**Design review: a nanobody against an anaerobic dehydrogenase domain**

The target is a 98-residue protein annotated as an anaerobic dehydrogenase, and the sequence below may be only one domain of it. The binder is a nanobody of 125 residues, numbered sequentially along the chain. Structures and binding changes alike were computed with a prediction model; nothing was measured in the lab.

Target: MAEFTKVSKVLLESNGIYFIECPGCKTLHPLHVGQHHKVRWDFDGNLEKPTFSPSLMVNGGHSSQCHSFIRNGQIQFLSDCHHALAGQTVDLPEVEEL

Starting binder: QVQLVESGGGLVQAGGSLRLACIASGRTDIVHSAAWFRQAPGKEREFVAAINLIGGSTYYGESVKGRFTISRDNAKNTVYLQMNRLKPEDTAVYFCAAGPGRYLLSVDEYFYHFWGQGTQVTVSS

A model of the two together, with the target as the first chain:
């Protein structure tokens, strides 16, 4: 069942998968916490200021690469991102309900 | 509740063509991206192609670029994979995947929230 719930200002959740709005890519990035996918993150449980570990790499090695840490409700982009926010740390934006 | 159903798989001779379709039903209003992945026996699942269902941009895996074309018919909630000049190495179960992600086309499996059951493509020499 693909029900999406806005569990905080910055997080959507569906079936153990959390979603943030990435201000660099301007899209949702999923973070798998449960066991239904081999790639998963450790989540500190803080819905308002989440931390996920380890880093998030989207499209590694491709032209739209996005590489970040999500810590205490902020997204810290590493310099190897292929978008305008590379190397910057910003607050996670509010997610829209689906 | 998005359901994806693949069709169009089968047995084809090397050099031939097949067209796969992926039909989405349910909450199709939140389906913004789609992709094809494939898995051969004993191998890891591999990215094939992706399409942005809003703007129509596409991205292809290196091994299929120039031979495969992903397309969409948003009115029918259908995504297609046209596979030309098929090789025995293309033999795999092909999976349709989709999700609420906008604009970014991802090669990563975890990006896609909804998955079909797969359709077998077998390319004989």
């Amino acid at each position: 069942m693909a029900e999406f719930t806005k569990v905080s200002k910055v997080l959507l959740e569906s079936n153990g998968i959390y979603f943030i709005e990435c201000p660099g890519c301007k899209t949702l990035h999923p973070l798998h916490v449960g066991q239904h996918h081999k790639v998963r993150w450790d989540f500190d449980g803080n819905l308002e200021k989440p931390t996920f570990s380890p880093s998030l790499m989207v499209n590694g090695g491709h032209s739209s690469q996005c590489h970040s840490f999500i810590r205490n409700g902020q997204i810290q982009f590493l310099s190897d991102c292929h978008h305008a926010l590379a190397g910057q740390t910003v607050d996670l934006p509010e997610v829209e309900e689906l | 509740q998005v359901q994806l159903v693949e069709s169009g798989g089968g047995l084809v001779q090397a050099g031939g063509s097949l067209r796969l379709a992926c039909i989405a039903s349910g909450r199709t209003d939140i389906v913004h991206s789609a992709a094809w992945f494939r898995q051969a026996p004993g191998k890891e699942r591999e990215f094939v192609a992706a399409i942005n269902l809003i703007g129509g941009s596409t991205y292809y895996g290196e091994s299929v670029k120039g031979r495969f074309t992903i397309s969409r018919d948003n009115a029918k909630n259908t995504v297609y994979l046209q596979m030309n000049r098929l090789k025995p190495e293309d033999t795999a179960v092909y999976f349709c995947a989709a999700g609420p992600g906008r604009y970014l086309l991802s090669v990563d499996e975890y990006f896609y929230h909804f998955w079909g059951q797969g359709t077998q493509v077998t390319v004989s020499s």

The site on the target combines strand residues (among them F19, E21, T27, L28, H32, L56 and V58) with loop residues such as F4, C25, K38, W41, N59, H62 and L98. It offers greasy patches, several histidines and a few charges. In the starting model, the binder's long CDR3 did most of the work. Its R102 formed a salt bridge with target E21, the stretch from L105 to D108 hydrogen-bonded to target N59, and Y110 sat among target H32, V39, W41 and L56. Outside CDR3, binder I30 (CDR1) lay against target F4 and L98, Y59 (CDR2) met target H62, and framework E44 paired with target K38. This starting design was the first current lead.

1. For binding to the target, R102->P + L105->G + Y110->H was predicted to be severely harmful, so the current lead stayed. All three residues are in CDR3. R102 had held target E21 by a salt bridge, L105 had given a backbone hydrogen bond to target N59, and Y110 had packed against target H32, V39, W41 and L56. The variant's interface was not modelled reliably enough to read new contacts. Proline cannot replace arginine's charge, which may have contributed, but the three mutations cannot be separated.

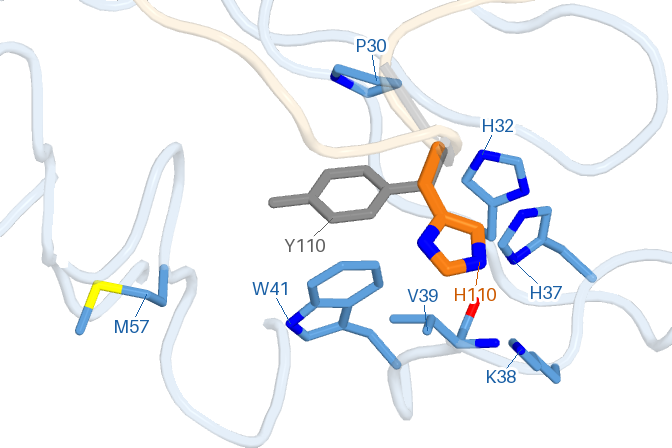
Close-up of Y110->H, with the variant laid onto the earlier design's pose: old side chain gray, new one orange, and target residues including H32, V39, W41 and M57 blue. Only one of the repeated predictions is pictured each time, with dashes for its possible hydrogen bonds; some don't hold up in repeat predictions, and the text doesn't count them.

2. With D108->Y, the binder was predicted to hold the target less firmly, and the mutation was dropped. D108, in CDR3, had used its side chain to hydrogen-bond to the backbone of target N59. The tyrosine's own contacts could not be placed with confidence. A likely reason is size: a bulky ring may not fit where a small acid had sat.

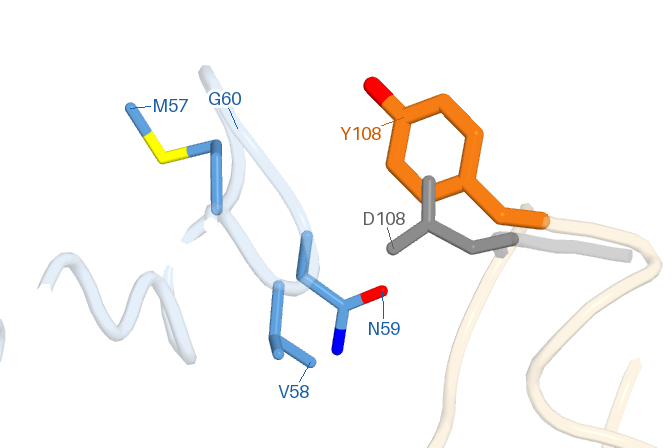
Close-up of D108->Y beside target residues M57, V58, N59 and G60.

3. After D108->E, the predicted affinity for the target was about the same, so the current lead was kept. The aspartate's hydrogen bond to the backbone of target N59 gave way to only slight contact with target N59 and G60. Glutamate keeps the negative charge on a longer side chain, which may be why the change was tolerated.

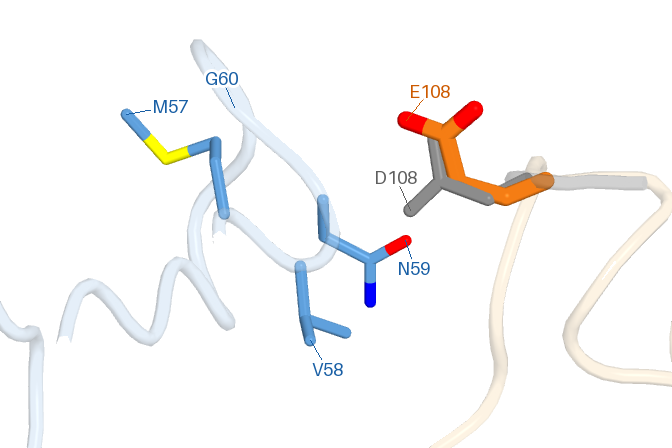
Close-up of D108->E beside target residues M57, V58, N59 and G60.

4. The Y59->Q variant, modelled in complex with the target, was seemingly no different as a binder, and it was not carried forward. Y59, in CDR2, had both hydrogen-bonded to and packed against target H62. Glutamine only grazed that histidine. The prediction therefore implies that this contact, at the edge of a CDR3-dominated interface, contributed little.

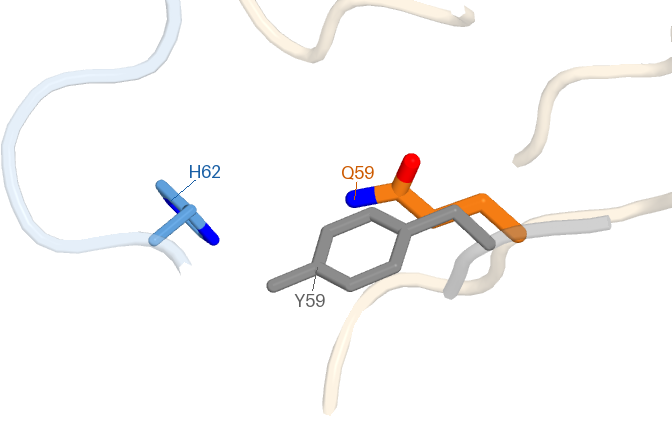
Close-up of Y59->Q beside target residue H62.

5. Our model suggested that F111->Y enhances recognition of the target, and the variant became the current lead. In CDR3, F111 had made only light contact with target L28, H29 and P30. Y111 hydrogen-bonded to the backbone of target L28 and to target H29, and packed against target H29, P30 and V58. Tyrosine keeps the aromatic ring and adds a hydroxyl, a plausible source of the gain.

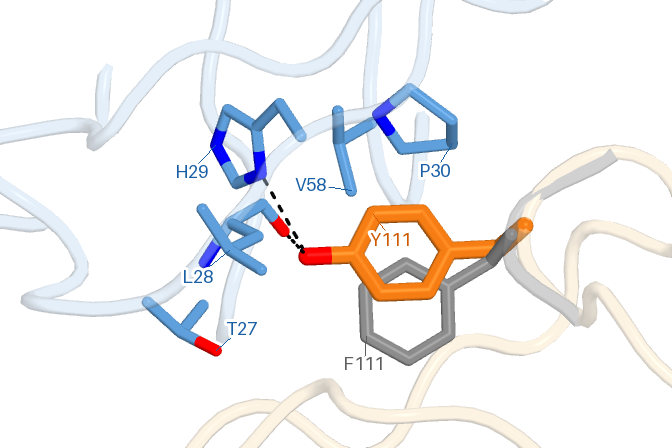
Close-up of F111->Y beside target residues T27, L28, H29, P30 and V58.

6. Y110->W left the binder a stronger binder by prediction, and it replaced the current lead. Y110 had packed against target P30, H32 and W41, with its side chain hydrogen-bonded to the backbone of target M57. Tryptophan gave up that bond but also covered target V39, L56 and M57, while the backbone hydrogen bond to target H32 remained. Binder I30 regained contact with target L98. The larger aromatic surface probably outweighed the lost hydrogen bond.

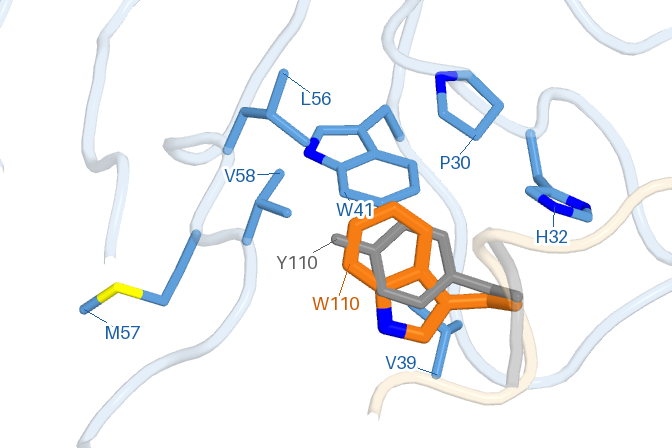
Close-up of Y110->W beside target residues including P30, H32, V39, W41, L56 and M57.

7. For binding to the target, Y111->K was predicted to be severely harmful, and the current lead kept its tyrosine. Lysine still hydrogen-bonded to the backbone of target L28 and to target H29, and still lay against target P30 and V58, but it no longer packed on H29. Elsewhere, binder I30 and P100 both lost target L98, and R102 lost its packing on T27. Lysine has no aromatic ring, which may explain part of the drop; the surviving hydrogen bonds evidently did not compensate.

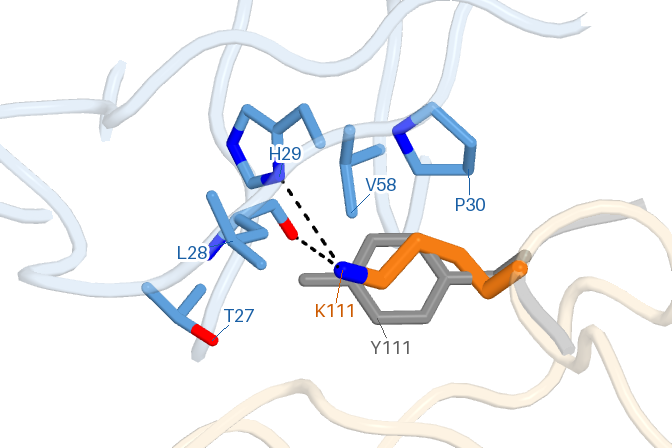
Close-up of Y111->K beside target residues T27, L28, H29, P30 and V58.

8. With R102->L + S106->Y + W110->F, the binder was predicted to hold the target much less firmly, and all three mutations were discarded. R102 had bridged to target E21 and hydrogen-bonded around K26 and T27, S106 had hydrogen-bonded to target N59, and W110 had filled the greasy patch around target W41 and L56. The new contacts could not be modelled with confidence. Leucine removes the charge that faced E21, a possible factor, but no single mutation can be blamed.

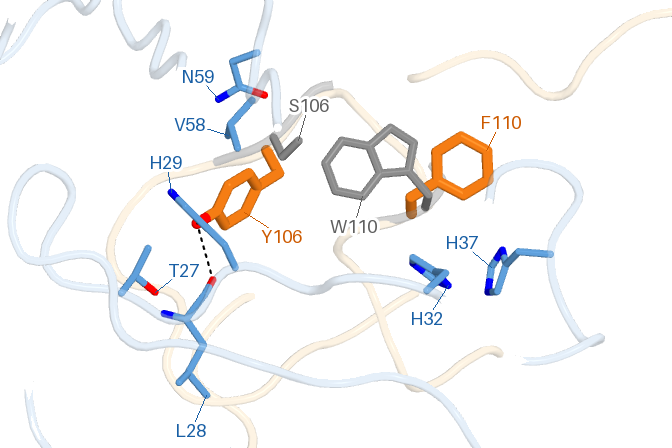
Close-up of W110->F and S106->Y beside target residues including L28, H29, H32, V58 and N59.

9. After R102->K, the predicted affinity for the target was about the same, and the current lead was unchanged. Arginine had made a salt bridge with target E21, a side-chain hydrogen bond to the backbone of K26, and both packing and a backbone hydrogen bond at T27. Only that last backbone bond remained with lysine. Lysine does keep the positive charge near E21, which may have been enough to hold the prediction level.

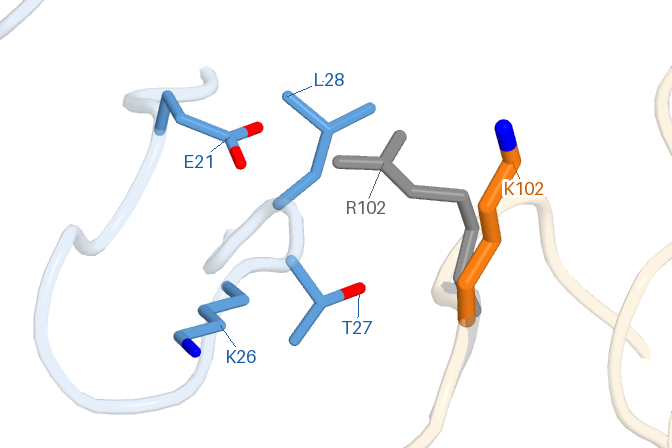
Close-up of R102->K beside target residues E21, K26, T27 and L28.

10. The H113->Y variant, modelled in complex with the target, was seemingly no different as a binder, so it was not adopted. H113, late in CDR3, had packed against target F4, I17 and F19 and hydrogen-bonded to S14. Tyrosine kept all of these, packed on S14 too, and added a hydrogen bond to target N15; binder Q1 also came to rest on target E3. Both side chains are aromatic and can hydrogen-bond, which fits the level result.

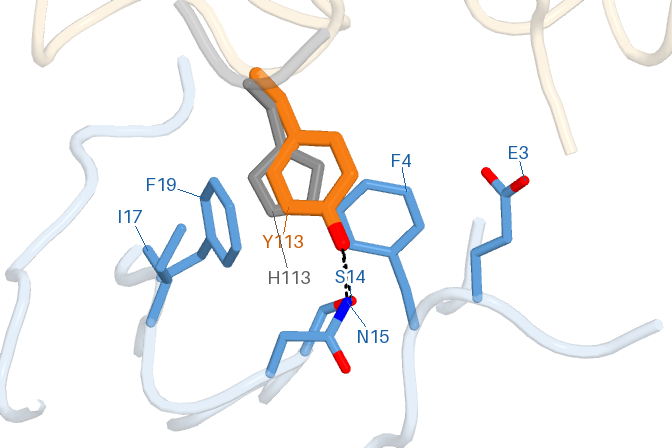
Close-up of H113->Y beside target residues E3, F4, S14, N15, I17 and F19.

11. Our model suggested that V107->D hinders recognition of the target, and the current lead stood. V107, in CDR3, had packed on target H62 and given a backbone hydrogen bond to N59. Aspartate hydrogen-bonded to H62 instead, and the bond to N59 was gone. Neighboring D108 also lost its bond to the N59 backbone, and Y111 its packing on H29. Swapping a greasy side chain for a charged one probably disturbed this stretch of the loop.

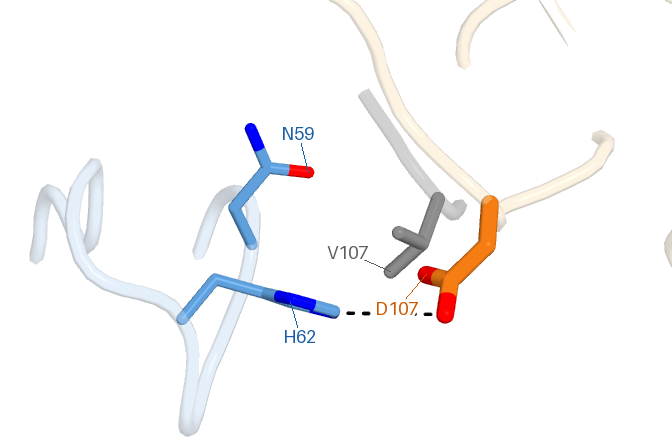
Close-up of V107->D beside target residues N59 and H62.

12. Y59->T left the binder an equally good binder by prediction, and the current lead kept its tyrosine. The hydrogen bond from Y59 to target H62 disappeared, and threonine made no lasting contact with the target. As with glutamine earlier, a shorter side chain cost nothing noticeable, so this CDR2 contact again looked dispensable.

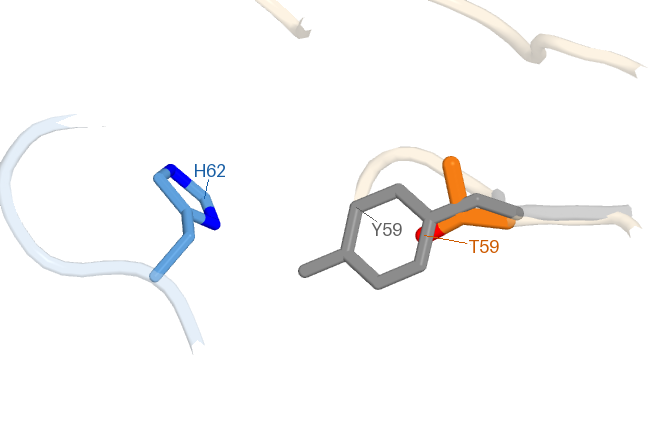
Close-up of Y59->T beside target residue H62.

13. For binding to the target, D108->E was predicted to be inconsequential when retried on the newer current lead, which was retained. This time glutamate kept the hydrogen bond to the backbone of target N59 and also packed on V58. The added contact brought no visible gain. The shared negative charge again offers a simple reason for the tolerance.

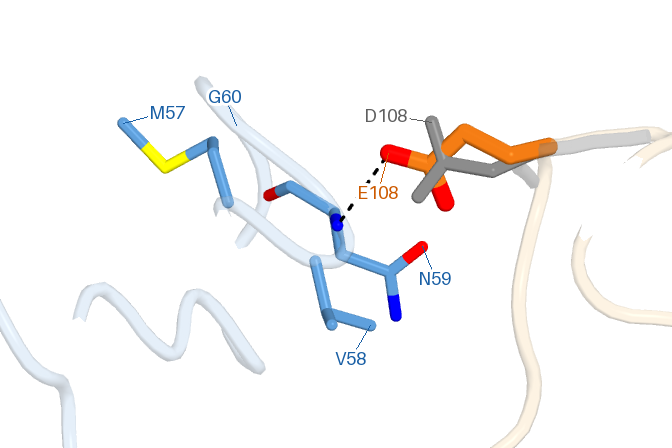
Close-up of D108->E, on the later lead, beside target residues M57, V58, N59 and G60.

14. With W110->L, the binder was predicted to hold the target much less firmly, and tryptophan stayed in the current lead. Leucine kept the backbone hydrogen bond to target H32 and packed on H32 and V39, but lost P30, W41, L56 and M57. Contacts from binder L104, D108 and Y111 to target C25, N59 and L28 were lost as well. Leucine is greasy but smaller and not aromatic, so it probably left much of the patch uncovered.

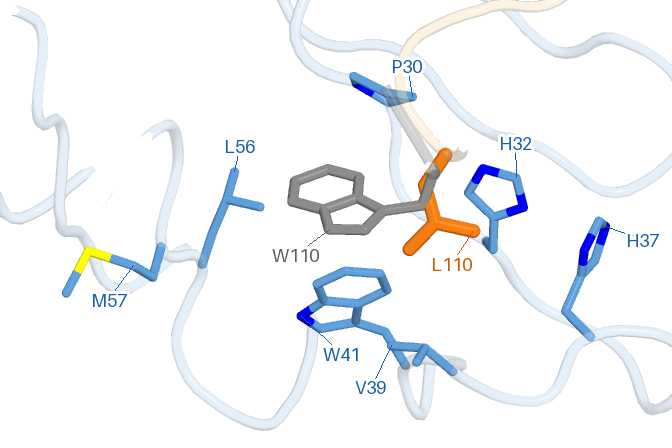
Close-up of W110->L beside target residues including P30, H32, V39, W41, L56 and M57.

15. After I30->R, the predicted affinity for the target was lower, and the current lead kept isoleucine. In CDR1, I30 had packed against target F4 and L98. Arginine retained both contacts and added a hydrogen bond to the backbone of L98. The contacts alone therefore do not explain the loss; placing a charge beside greasy residues may carry a cost they do not show.

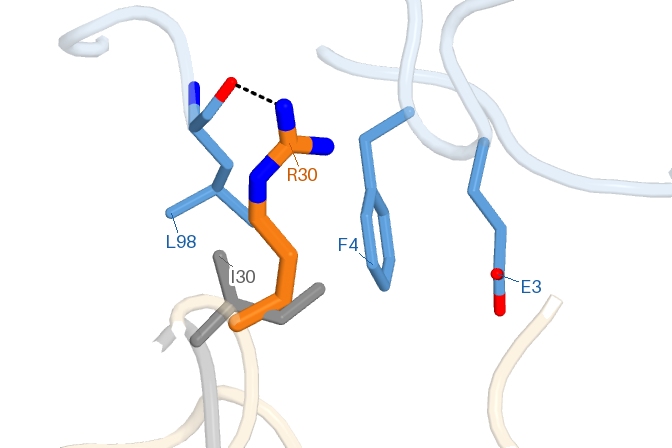
Close-up of I30->R beside target residues E3, F4 and L98.

16. The W110->D variant, modelled in complex with the target, was seemingly a much weaker binder, and it was rejected. Tryptophan's broad packing across target P30, H32, V39, W41, L56 and M57 had no readable replacement, because the aspartate's position was uncertain. A small, charged side chain is a poor match for so greasy a surface, which probably accounts for the size of the loss.

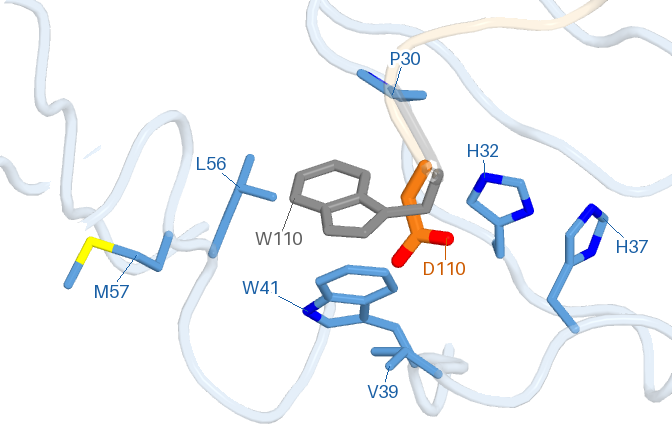
Close-up of W110->D beside target residues including P30, H32, V39, W41, L56 and M57.

17. Our model suggested that I54->S + Y103->G + H113->Y enhances recognition of the target, and the trio became the current lead. I54, in CDR2, had no steady contact, and neither did its serine. Y103, in CDR3, had packed on target K26; glycine only brushed T27. Y113 hydrogen-bonded to target E3, S14 and N15 and packed on E3, F4, S14 and I17. Binder L104 moved from target V58 to T27. Since H113->Y alone had been neutral, the gain cannot be assigned to it, and the other two were never separated.

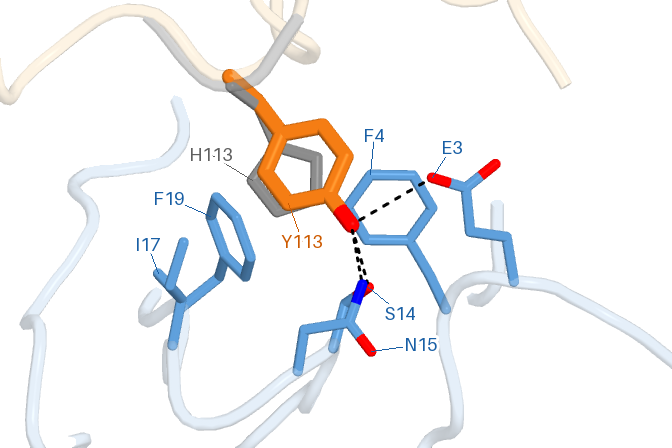
Close-up of H113->Y, from the triple variant, beside target residues E3, F4, S14, N15, I17 and F19.

18. I30->L left the binder a weaker binder by prediction, and the current lead kept isoleucine. Leucine still packed on target L98 but lost F4, and binder P100 lost its own contact with L98. The two side chains are equally greasy and differ only in shape, so the site seems sensitive to how this small pocket is filled.

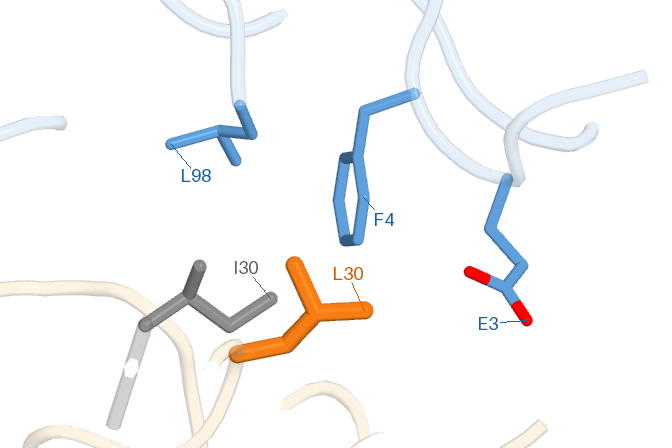
Close-up of I30->L beside target residues E3, F4 and L98.

19. For binding to the target, G103->T + L104->N + Y113->H was predicted to be harmful, and the current lead stood. T103 gained a hydrogen bond to the backbone of target C25. N104 kept C25 but lost T27, and H113 lost the contacts with target E3 and N15. Binder P100 and R102 also lost packing on L98 and T27. Replacing greasy L104 with polar asparagine may have hurt, but the mutations were not tested apart.

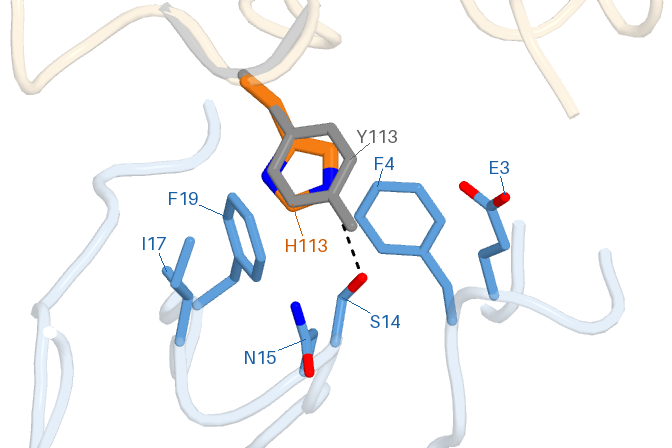
Close-up of Y113->H beside target residues E3, F4, S14, N15, I17 and F19.

The best design overall was the lead from step 17, carrying I54->S, Y103->G, Y110->W, F111->Y and H113->Y. Its predicted binding was far better than the starting design's.

Final binder: QVQLVESGGGLVQAGGSLRLACIASGRTDIVHSAAWFRQAPGKEREFVAAINLSGGSTYYGESVKGRFTISRDNAKNTVYLQMNRLKPEDTAVYFCAAGPGRGLLSVDEWYYYFWGQGTQVTVSS

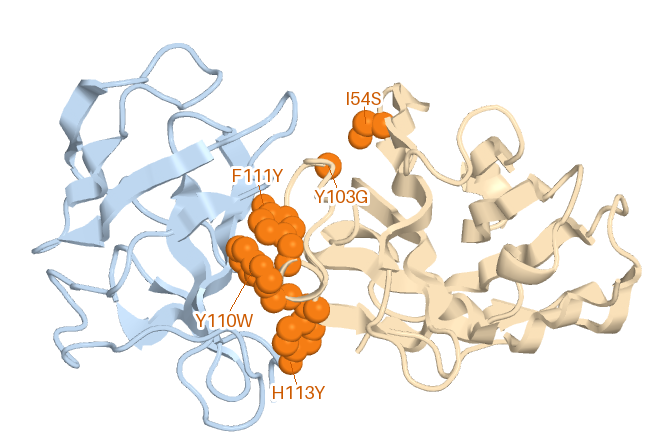
The whole final complex, with the target pale blue, the binder pale orange, and the side chains that differ from the start shown as orange spheres.

The predictions favor a binder whose CDR3 covers the target's greasy patch around P30, H32, V39, W41 and L56 with a large aromatic side chain. At position 110, tryptophan was preferred to tyrosine, while leucine and aspartate each brought large predicted losses. Next to it, position 111 favors tyrosine, which combines a ring with hydrogen bonds to L28 and H29; phenylalanine was weaker and lysine much worse. Position 30 favors isoleucine against F4 and L98, since both arginine and leucine lowered the prediction.

Facing N59, position 108 accepts either acid but not tyrosine, and position 107 favors valine over aspartate. Position 102 tolerates lysine in place of arginine, so a positive charge near E21 seems sensible; its uncharged replacements were tried only alongside other mutations. Position 59 can change with little predicted cost, and position 113 accepts histidine or tyrosine. The benefit of serine at 54 and glycine at 103 was seen only in combination, so each deserves a separate test. Contacts such as E44 with K38 were never varied, and their importance remains open. Above all, the predictions advise against small or charged side chains at 110 and against judging a mutation by its hydrogen bonds alone.